Target: UPF0102 protein A2Y22_02445, from Eubacteriales

Target sequence: MNKRKIGGEAEEVAAKYLESKGYKIVEKNYNCSFGEIDIIARKDGFFIFIEVKYRRDLSYGYPVEAVTYSKQKVIRKVATLYIKHKNLIFEKNFRFDVVGILGELEFPTISLIENAF

Starting binder: VRERLERIAEEFIRRARRSKDIEDWIDFLFKYLFALWEDDDDDDENDDYAFELLLEFLSFFREYMRSGRSEEDIEEFLRRWLRRR

In silico complex, binder last:
């Protein structure tokens, strides 16, 4: 099975979950030369950058544990470029969330860590 | 790399003294932040350092735009902000 197709399905599962939690999705799959951000959303006065991690099983650890220091640094760089590009300098609150998805995408276990890093 | 950051910072302070052009400040802010990321010689476990600097600048910027306060406040902020590497 194509990893890119599974990743896209996992991100859609995450987006629907986030909407069910009151998030307003702004953009998906933002890319630049520094890297990418999976989901960008708003909730409760926050502008939120979201990393989606998917594991079919626990052989690679829990999904939320997979965001390394190096990946966090990349996400912060991309977020800074996004803020400049989209002219978000007047937004007051930004944060980084992680959505972990475990199991089959038809019956996923989903966890959300707000302000994860 | 460090010398580049210092030259950028000195130019920022000089421009802030002469001009209240918001777009110049924003352009310089991002120029400094991206230069800071290119200067990654040391392993710094604080991976949100540049982003924290961004948020601090934006907080000061929003208050300055609301109040229109003194140029001395701006220069003192910039000197403190630029030292937080």
């Amino acid at each position: 099975m194509n990893k890119r197709k599974i990743g896209g399905e996992a991100e859609e599962v995450a987006a629907k979950y986030l909407e069910s939690k009151g998030y307003k999705i702004v953009e998906k799959n933002y890319n630049c030369s520094f890297g990418e951000i999976d989901i960008i959303a708003r909730k409760d006065g926050f502008f939120i950058f979201i990393e989606v991690k998917y594991r079919r099983d626990l052989s690679y650890g829990y999904p939320v544990e997979a965001v390394t220091y190096s990946k966090q640094k990349v996400i912060r760089k991309v977020a800074t470029l996004y803020i400049k590009h989209k002219n978000l300098i007047f937004e007051k609150n930004f944060r980084f969330d992680v959505v972990g998805i475990l199991g089959e995408l038809e019956f996923p276990t989903i966890s959300l860590i707000e302000n994860a890093f | 790399v460090r010398e580049r950051l210092e030259r950028i910072a000195e130019e920022f302070i000089r421009r802030a003294r002469r001009s209240k052009d918001i777009e110049d400040w924003i352009d310089f802010l991002f120029k400094y932040l991206f230069a800071l990321w290119e200067d990654d010689d040391d392993d710094d476990e604080n991976d949100d350092y540049a982003f924290e600097l961004l948020l601090e600048f934006l907080s000061f910027f929003r208050e300055y735009m609301r109040s229109g306060r003194s140029e001395e406040d701006i220069e003192e902020f910039l000197r403190r902000w630029l030292r937080r590497r």

Every structure and every effect on binding described here is computed from models, and none has been tested at the bench.

## Variant 1: F30H and F34W

Taken together, F30H and F34W appear to disfavor binding strongly, by prediction, so the starting design remains the baseline, the best design so far. Both positions lie on the binder's helix 2. In the baseline, F30 rests against the target's T80 and K84, while binder F34 touches the target's own F34 and L81. With H30 and W34 the model finds no dependable placement, so there are no new contacts to compare. Histidine is more polar than phenylalanine and tryptophan is bulkier; either change could be responsible.

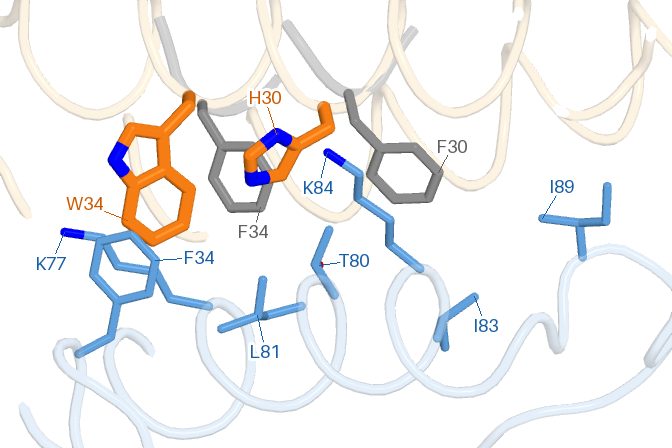
F30H and F34W, with the old side chains in gray, the new ones in orange and target residues including F34, T80, L81 and K84 in blue. Throughout, dashed lines are the polar contacts of just the one model drawn; only those that persist from model to model count as bonds in the text.

## Variant 2: E45R

All told, the E45R variant is predicted to bind the target no differently, and the baseline stands. Position 45 sits in the loop between helices 2 and 3. Neither the old glutamate nor the new arginine holds a lasting contact with the target. Reversing the charge here probably matters little because the side chain has no steady partner.

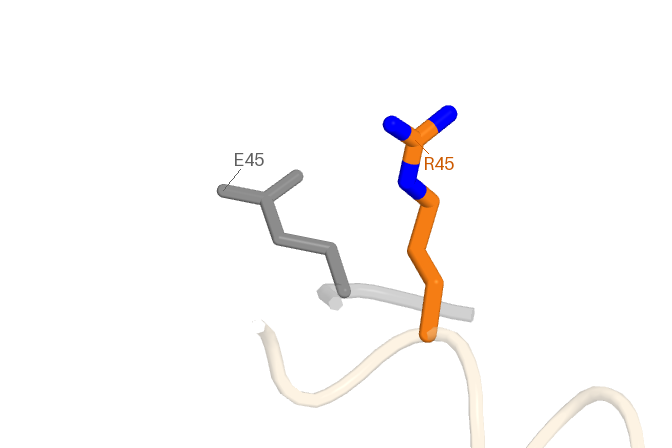
E45R in the binder's loop, with no target residue close enough to be drawn.

## Variant 3: F51Q

F51Q in the binder is expected to lower affinity for the target by a wide margin, so F51 stays. This helix 3 residue is the baseline's broadest contact, reaching the target's R76, A79, I83, F94 and F96. With Q51 the predicted complex loses its definition. The likely reason is that glutamine offers a polar amide where a largely greasy pocket had an aromatic ring.

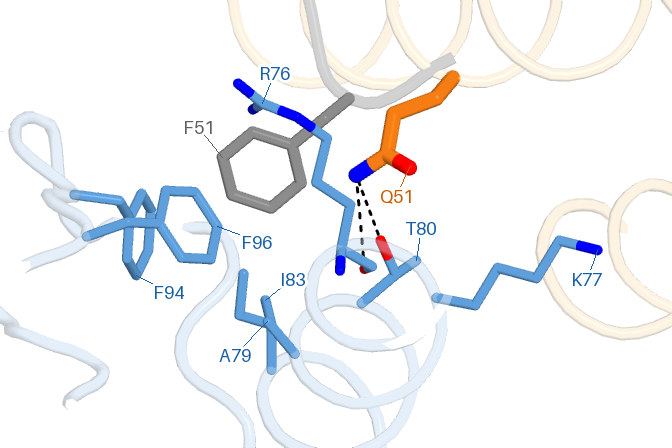
F51Q beside target residues R76, A79, I83, F94 and F96.

## Variant 4: F51L and F61M

Against the baseline, the F51L and F61M variant loses heavily on predicted affinity, and neither change is kept. Both residues are on helix 3: F51 fills the site around R76, A79, I83, F94 and F96, and F61 covers the target's I89 and F90. The replacements are still hydrophobic, yet the model cannot place the binder reliably. Losing two aromatic rings may be the problem, though the pair doesn't show which one matters more.

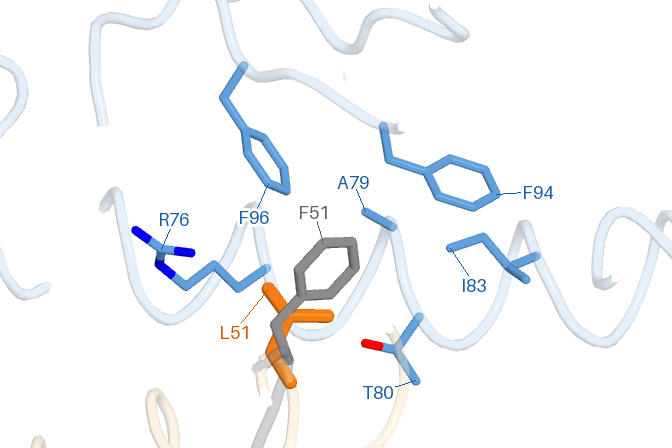
F51L beside target residues R76, A79, I83, F94 and F96.

## Variant 5: F30E

Here's my read on F30E: probably a large loss in affinity, going by the prediction, and the baseline keeps F30. The phenylalanine on helix 2 lies against the target's T80 and K84. Glutamate could in principle pair with K84, but no trustworthy pose emerges to show it doing so. My inference is that the lost hydrophobic surface costs more than the new charge can return.

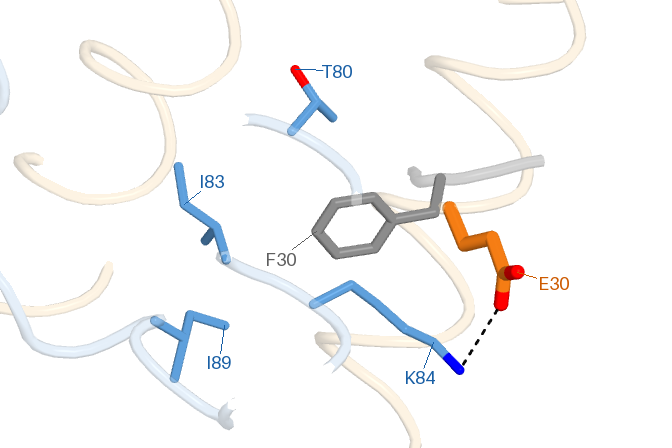
F30E beside target residues T80, I83, K84 and I89.

## Variant 6: E45L

Taken on its own, E45L appears to favor binding in the model, and it becomes part of the baseline. L45, in the loop, has no steady target contact, just like E45 before it. Elsewhere, binder F34 now also reaches the target's T80, and D47 forms a salt bridge with K73, while F61 gives up I89 and F90. Those shifts are mixed, and they don't fully explain the gain.

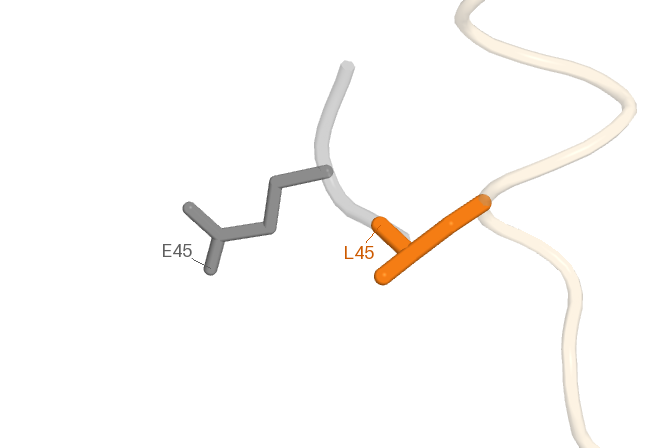
E45L in the binder's loop, with no target residue close enough to be drawn.

## Variant 7: F34L, D47S and D48R

All told, the F34L, D47S and D48R variant is predicted to bind the target more weakly, so all three changes are dropped. On helix 2, L34 keeps the target's F34 but loses T80 and L81. At the start of helix 3, S47 trades D47's salt bridge with K73 for a hydrogen bond to R76, and R48 leaves Y69 to sit near R76, which carries the same charge. The smaller side chain at 34 and the lost acids are both plausible causes, and this variant can't separate them.

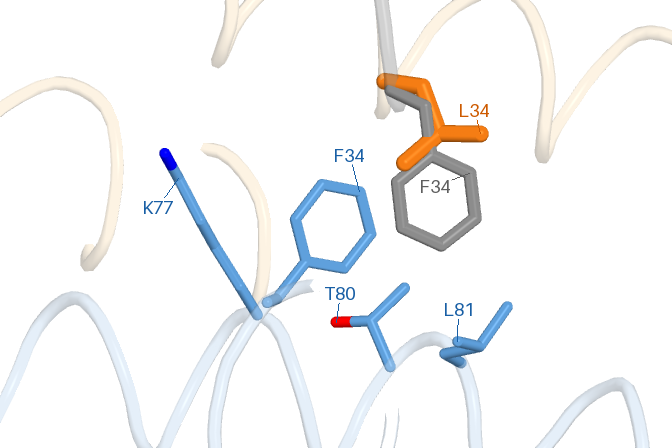
F34L beside target residues F34, K77, T80 and L81.

## Variant 8: E38D

E38D in the binder is expected to leave affinity for the target intact, and the baseline keeps E38. On helix 2, E38 has no steady contact, whereas D38 is modeled in a salt bridge with the target's K77. The new pairing brings no predicted gain, perhaps because a salt bridge exposed to water often contributes little.

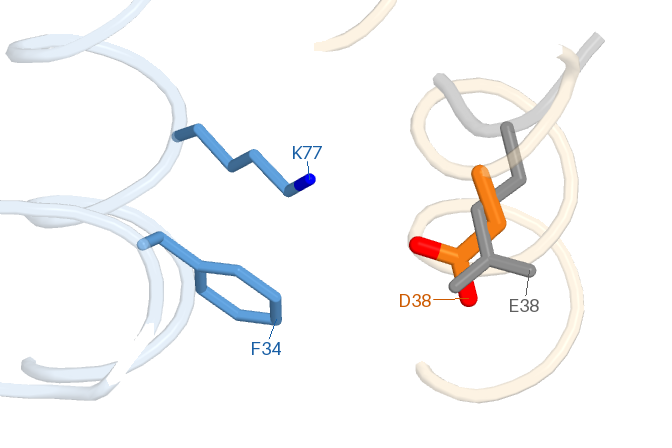
E38D beside target residues F34 and K77.

## Variant 9: F30Q, D48S, F51R and L55V

Against the baseline, the F30Q, D48S, F51R and L55V variant loses badly on predicted affinity, and nothing is carried forward. Before the changes, F30 touches T80, K84 and I89; D48 hydrogen-bonds to Y69; F51 contacts A79, I83, F94 and F96; and L55 meets F94. Afterwards the binder has no well-defined position. Putting a positive charge at 51, among hydrophobic target residues, is a likely contributor, but four changes at once leave the blame shared.

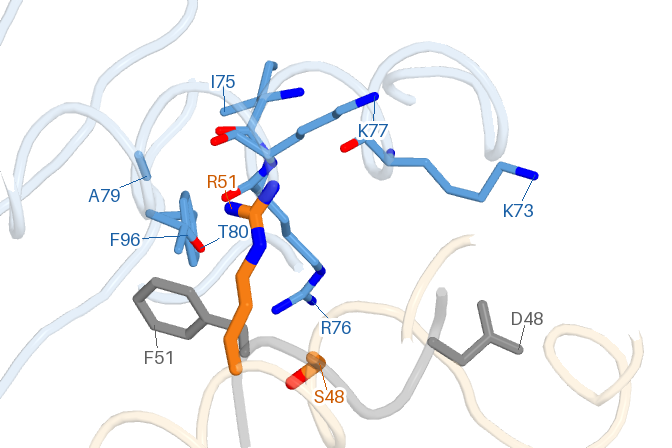
F51R and D48S beside target residues K73, R76, A79, T80 and F96.

## Variant 10: F34L

Here's my read on F34L: probably a loss in affinity, by prediction, so binder F34 stays. This is the helix 2 change from variant 7, now alone. Phenylalanine touches the target's F34, T80 and L81; leucine holds on only to F34. The smaller side chain seems to cover less of the surface here, and this change by itself is enough to weaken the modeled complex.

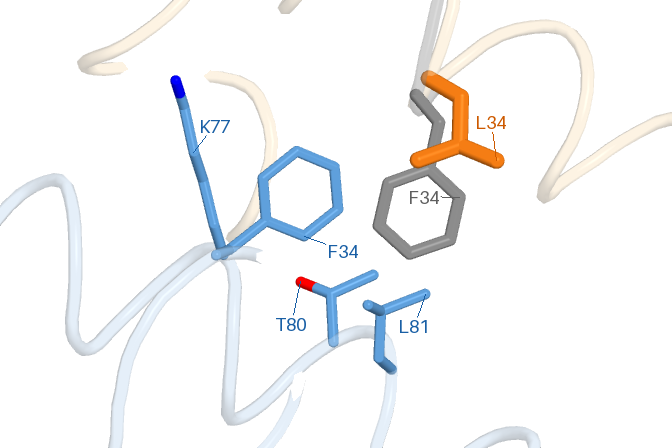
F34L beside target residues F34, K77, T80 and L81.

## Variant 11: I26F, F51Y and L55V

Taken together, I26F, F51Y and L55V appear to disfavor binding strongly in the computed ranking, and the baseline is unchanged. I26 on helix 2 touches the target's I89, while on helix 3 F51 contacts A79, I83, F94 and F96, and L55 meets F94. None of these contacts can be traced in the variant, whose pose is unreliable. Tyrosine would bring a hydroxyl into the hydrophobic site at 51, which may hurt, but no single change can be singled out.

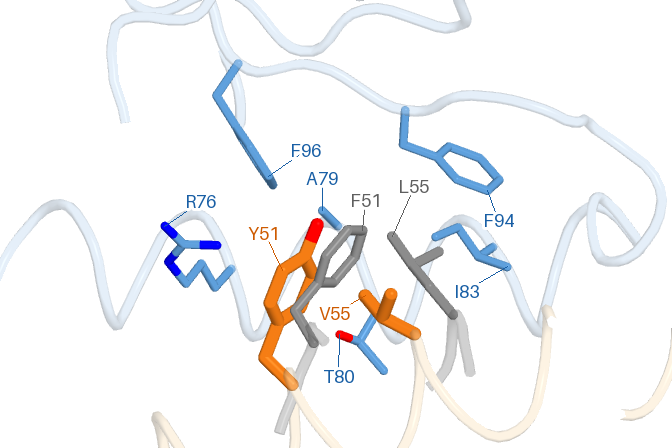
F51Y and L55V beside target residues A79, I83, F94 and F96.

## Variant 12: F34L, W37M and L58M

All told, the F34L, W37M and L58M variant is predicted to bind the target more strongly, and all three changes join the baseline. On helix 2, L34 now touches L81, while M37 reaches the target's F34, K77, T80 and L81, and its backbone hydrogen-bonds to K77. On helix 3, M58 adds F94 to the I89 contact that L58 had. F34L weakens binding alone, so its neighbors evidently matter; flexible M37 may cover surface that F34 used to cover.

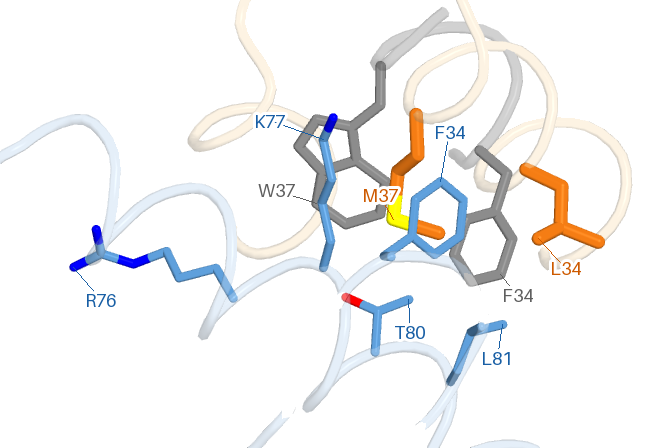
W37M and F34L beside target residues F34, K77, T80 and L81.

## Variant 13: F30Y, L33I, D44P and E52N

F30Y, L33I, D44P and E52N in the binder are together expected to raise affinity for the target, and all four are kept. Y30 holds K84 and I89 and adds I83; I33 grazes T80 as L33 did; P44, in the loop, now meets Y69; N52 on helix 3 touches nothing steadily. Tyrosine keeps the aromatic ring at 30, which probably helps it fit there, but the gain belongs to the group.

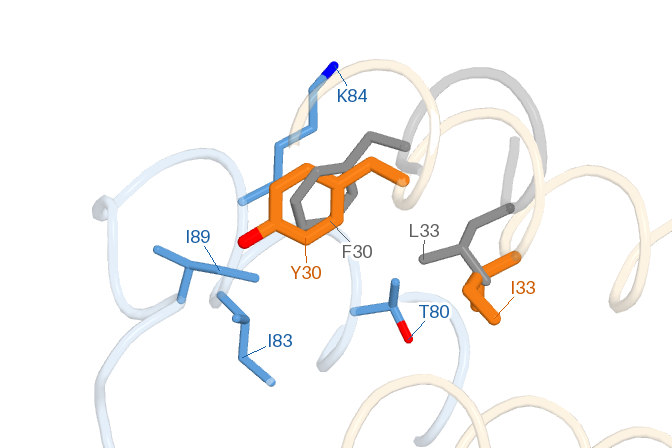
F30Y and L33I beside target residues T80, I83, K84 and I89.

## Variant 14: D40E, D41Y and L54M

Against the baseline, the D40E, D41Y and L54M variant loses on predicted affinity by a large margin, and the changes are discarded. In the loop, E40 gives up D40's slight touch on K73, and Y41 picks up a similar one. On helix 3, M54 still rests on T80, as L54 does. Y30 also loses I89. These are small differences, and they don't account for so large a drop.

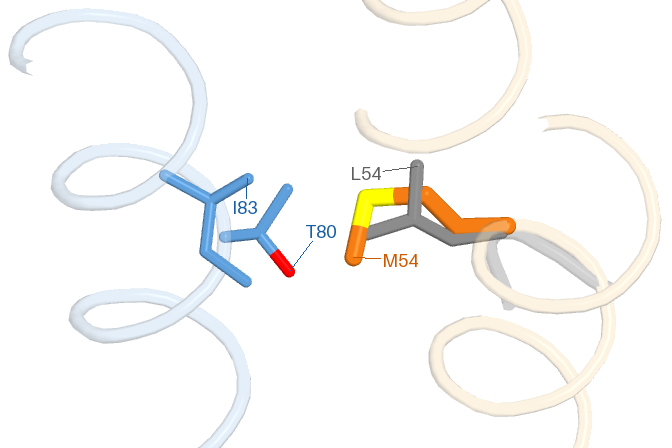
L54M beside target residues T80 and I83.

## Variant 15: D47S and D48R

Here's my read on D47S and D48R: probably a gain in affinity, by prediction, and both enter the baseline. At the start of helix 3, S47 keeps its contact with K73 and adds a hydrogen bond to R76. R48 gives up D48's salt bridge with R76 and sits beside that like charge instead. The serine's hydrogen bond may help, but the arginine's position looks unfavorable, so the contacts explain the result only in part. The same pair was in losing variant 7, alongside F34L.

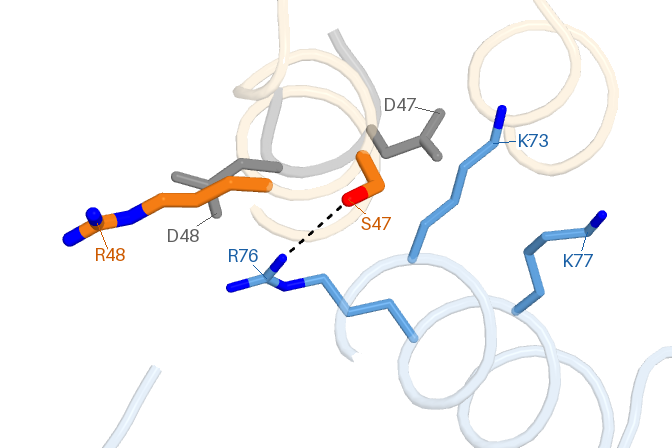
D47S and D48R beside target residues K73, R76 and K77.

## Variant 16: F28V and E56G

Taken together, F28V and E56G appear to favor binding in the model, and both are carried forward. Position 28 is on helix 2 and 56 on helix 3, and neither touches the target steadily before or after. The one recorded shift is that L34 now also reaches K77. That is thin support for an explanation, so the cause stays open.

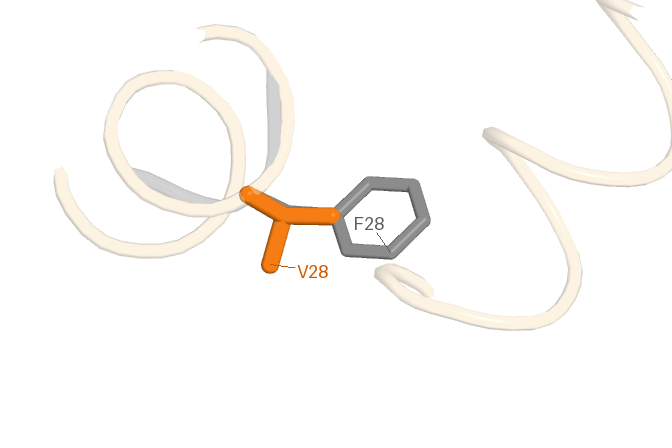
F28V on helix 2, with no target residue close enough to be drawn.

## Variant 17: I26L, D40Y and L54W

All told, the I26L, D40Y and L54W variant is predicted to bind the target far more weakly, and the baseline holds. L26 keeps I89, Y40 loses D40's faint touch on K73, and W54 extends from T80 to I83 and K84. Meanwhile Y30 moves off I83 and I89 toward T80 and L81. The bulky tryptophan may be displacing Y30, though the three changes can't be untangled.

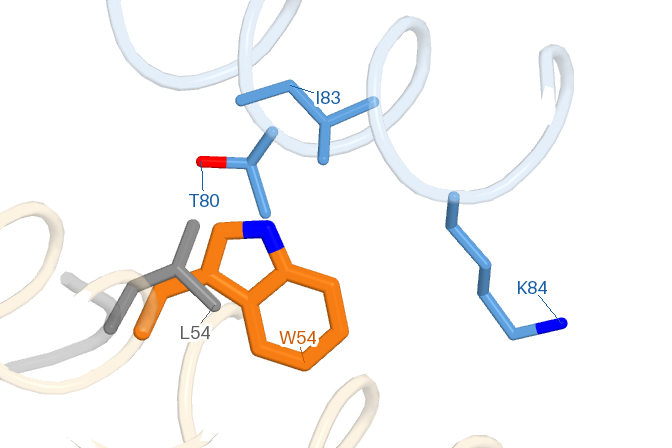
L54W beside target residues T80, I83 and K84.

## Variant 18: E38D and M65I

E38D and M65I in the binder are expected to leave affinity for the target intact, so the baseline is not replaced. On helix 2, E38 pairs with K77, and D38 pairs with both K73 and K77. On helix 3, I65 touches F90 just as M65 does. Charge at 38 and hydrophobic character at 65 are both preserved, which fits the lack of change.

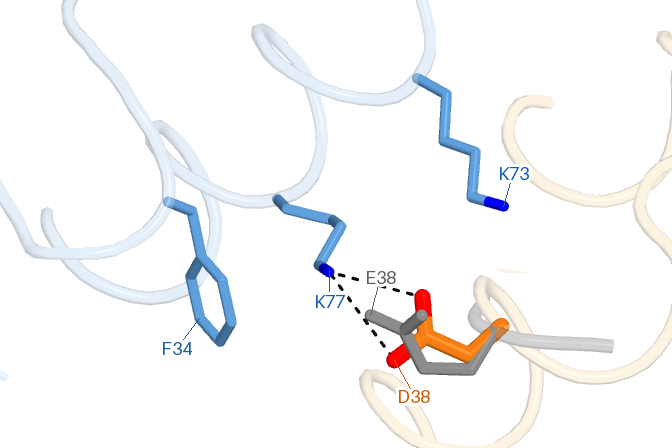
E38D beside target residues K73 and K77.

## The final design

The best design is the F28V and E56G variant, with all the changes kept before it. It is predicted to bind far more strongly than the starting design.

Final binder: VRERLERIAEEFIRRARRSKDIEDWIDVLYKYILALMEDDDDDPLNSRYAFNLLLGFMSFFREYMRSGRSEEDIEEFLRRWLRRR

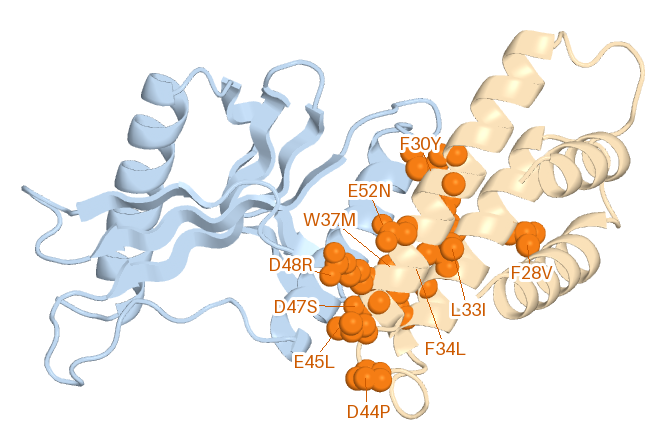
The whole final complex, with the target in pale blue, the binder in pale orange and the side chains that differ from the start as orange spheres.

## What this target wants from a binder

The predictions favor two helices that lay a hydrophobic face over the target's A79, T80, I83, I89, F90, F94 and F96, with polar groups near its basic residues.

Position 51 is the clearest anchor: keep phenylalanine. Glutamine alone is heavily penalized, and leucine, arginine and tyrosine all appear in variants that fail badly. Position 30 favors an aromatic side chain; glutamate fails alone, while tyrosine succeeds as part of a group. Position 34 depends on its surroundings: leucine loses beside W37 but is accepted alongside M37 and M58.

Around these, I26, L54 and L55 supply hydrophobic contacts. Their replacements appear only in losing groups, so keeping them is the cautious choice. M58, F61 and M65 cover I89 and F90, and isoleucine seems to serve as well at 65. R62, never varied, reaches F90 and K92, and its side chain hydrogen-bonds to the backbone of E91.

Near K73, R76 and K77, an acid at 38 suits the charge, though glutamate and aspartate look equivalent. Serine at 47 with arginine at 48 helps only in the later background. Away from direct contact, leucine at 45 still improves the prediction, so positions outside the interface deserve attention too.

Above all, avoid placing polar or charged side chains at 51, or an acid at 30, in the hope that a new pairing will repay the lost hydrophobic contact.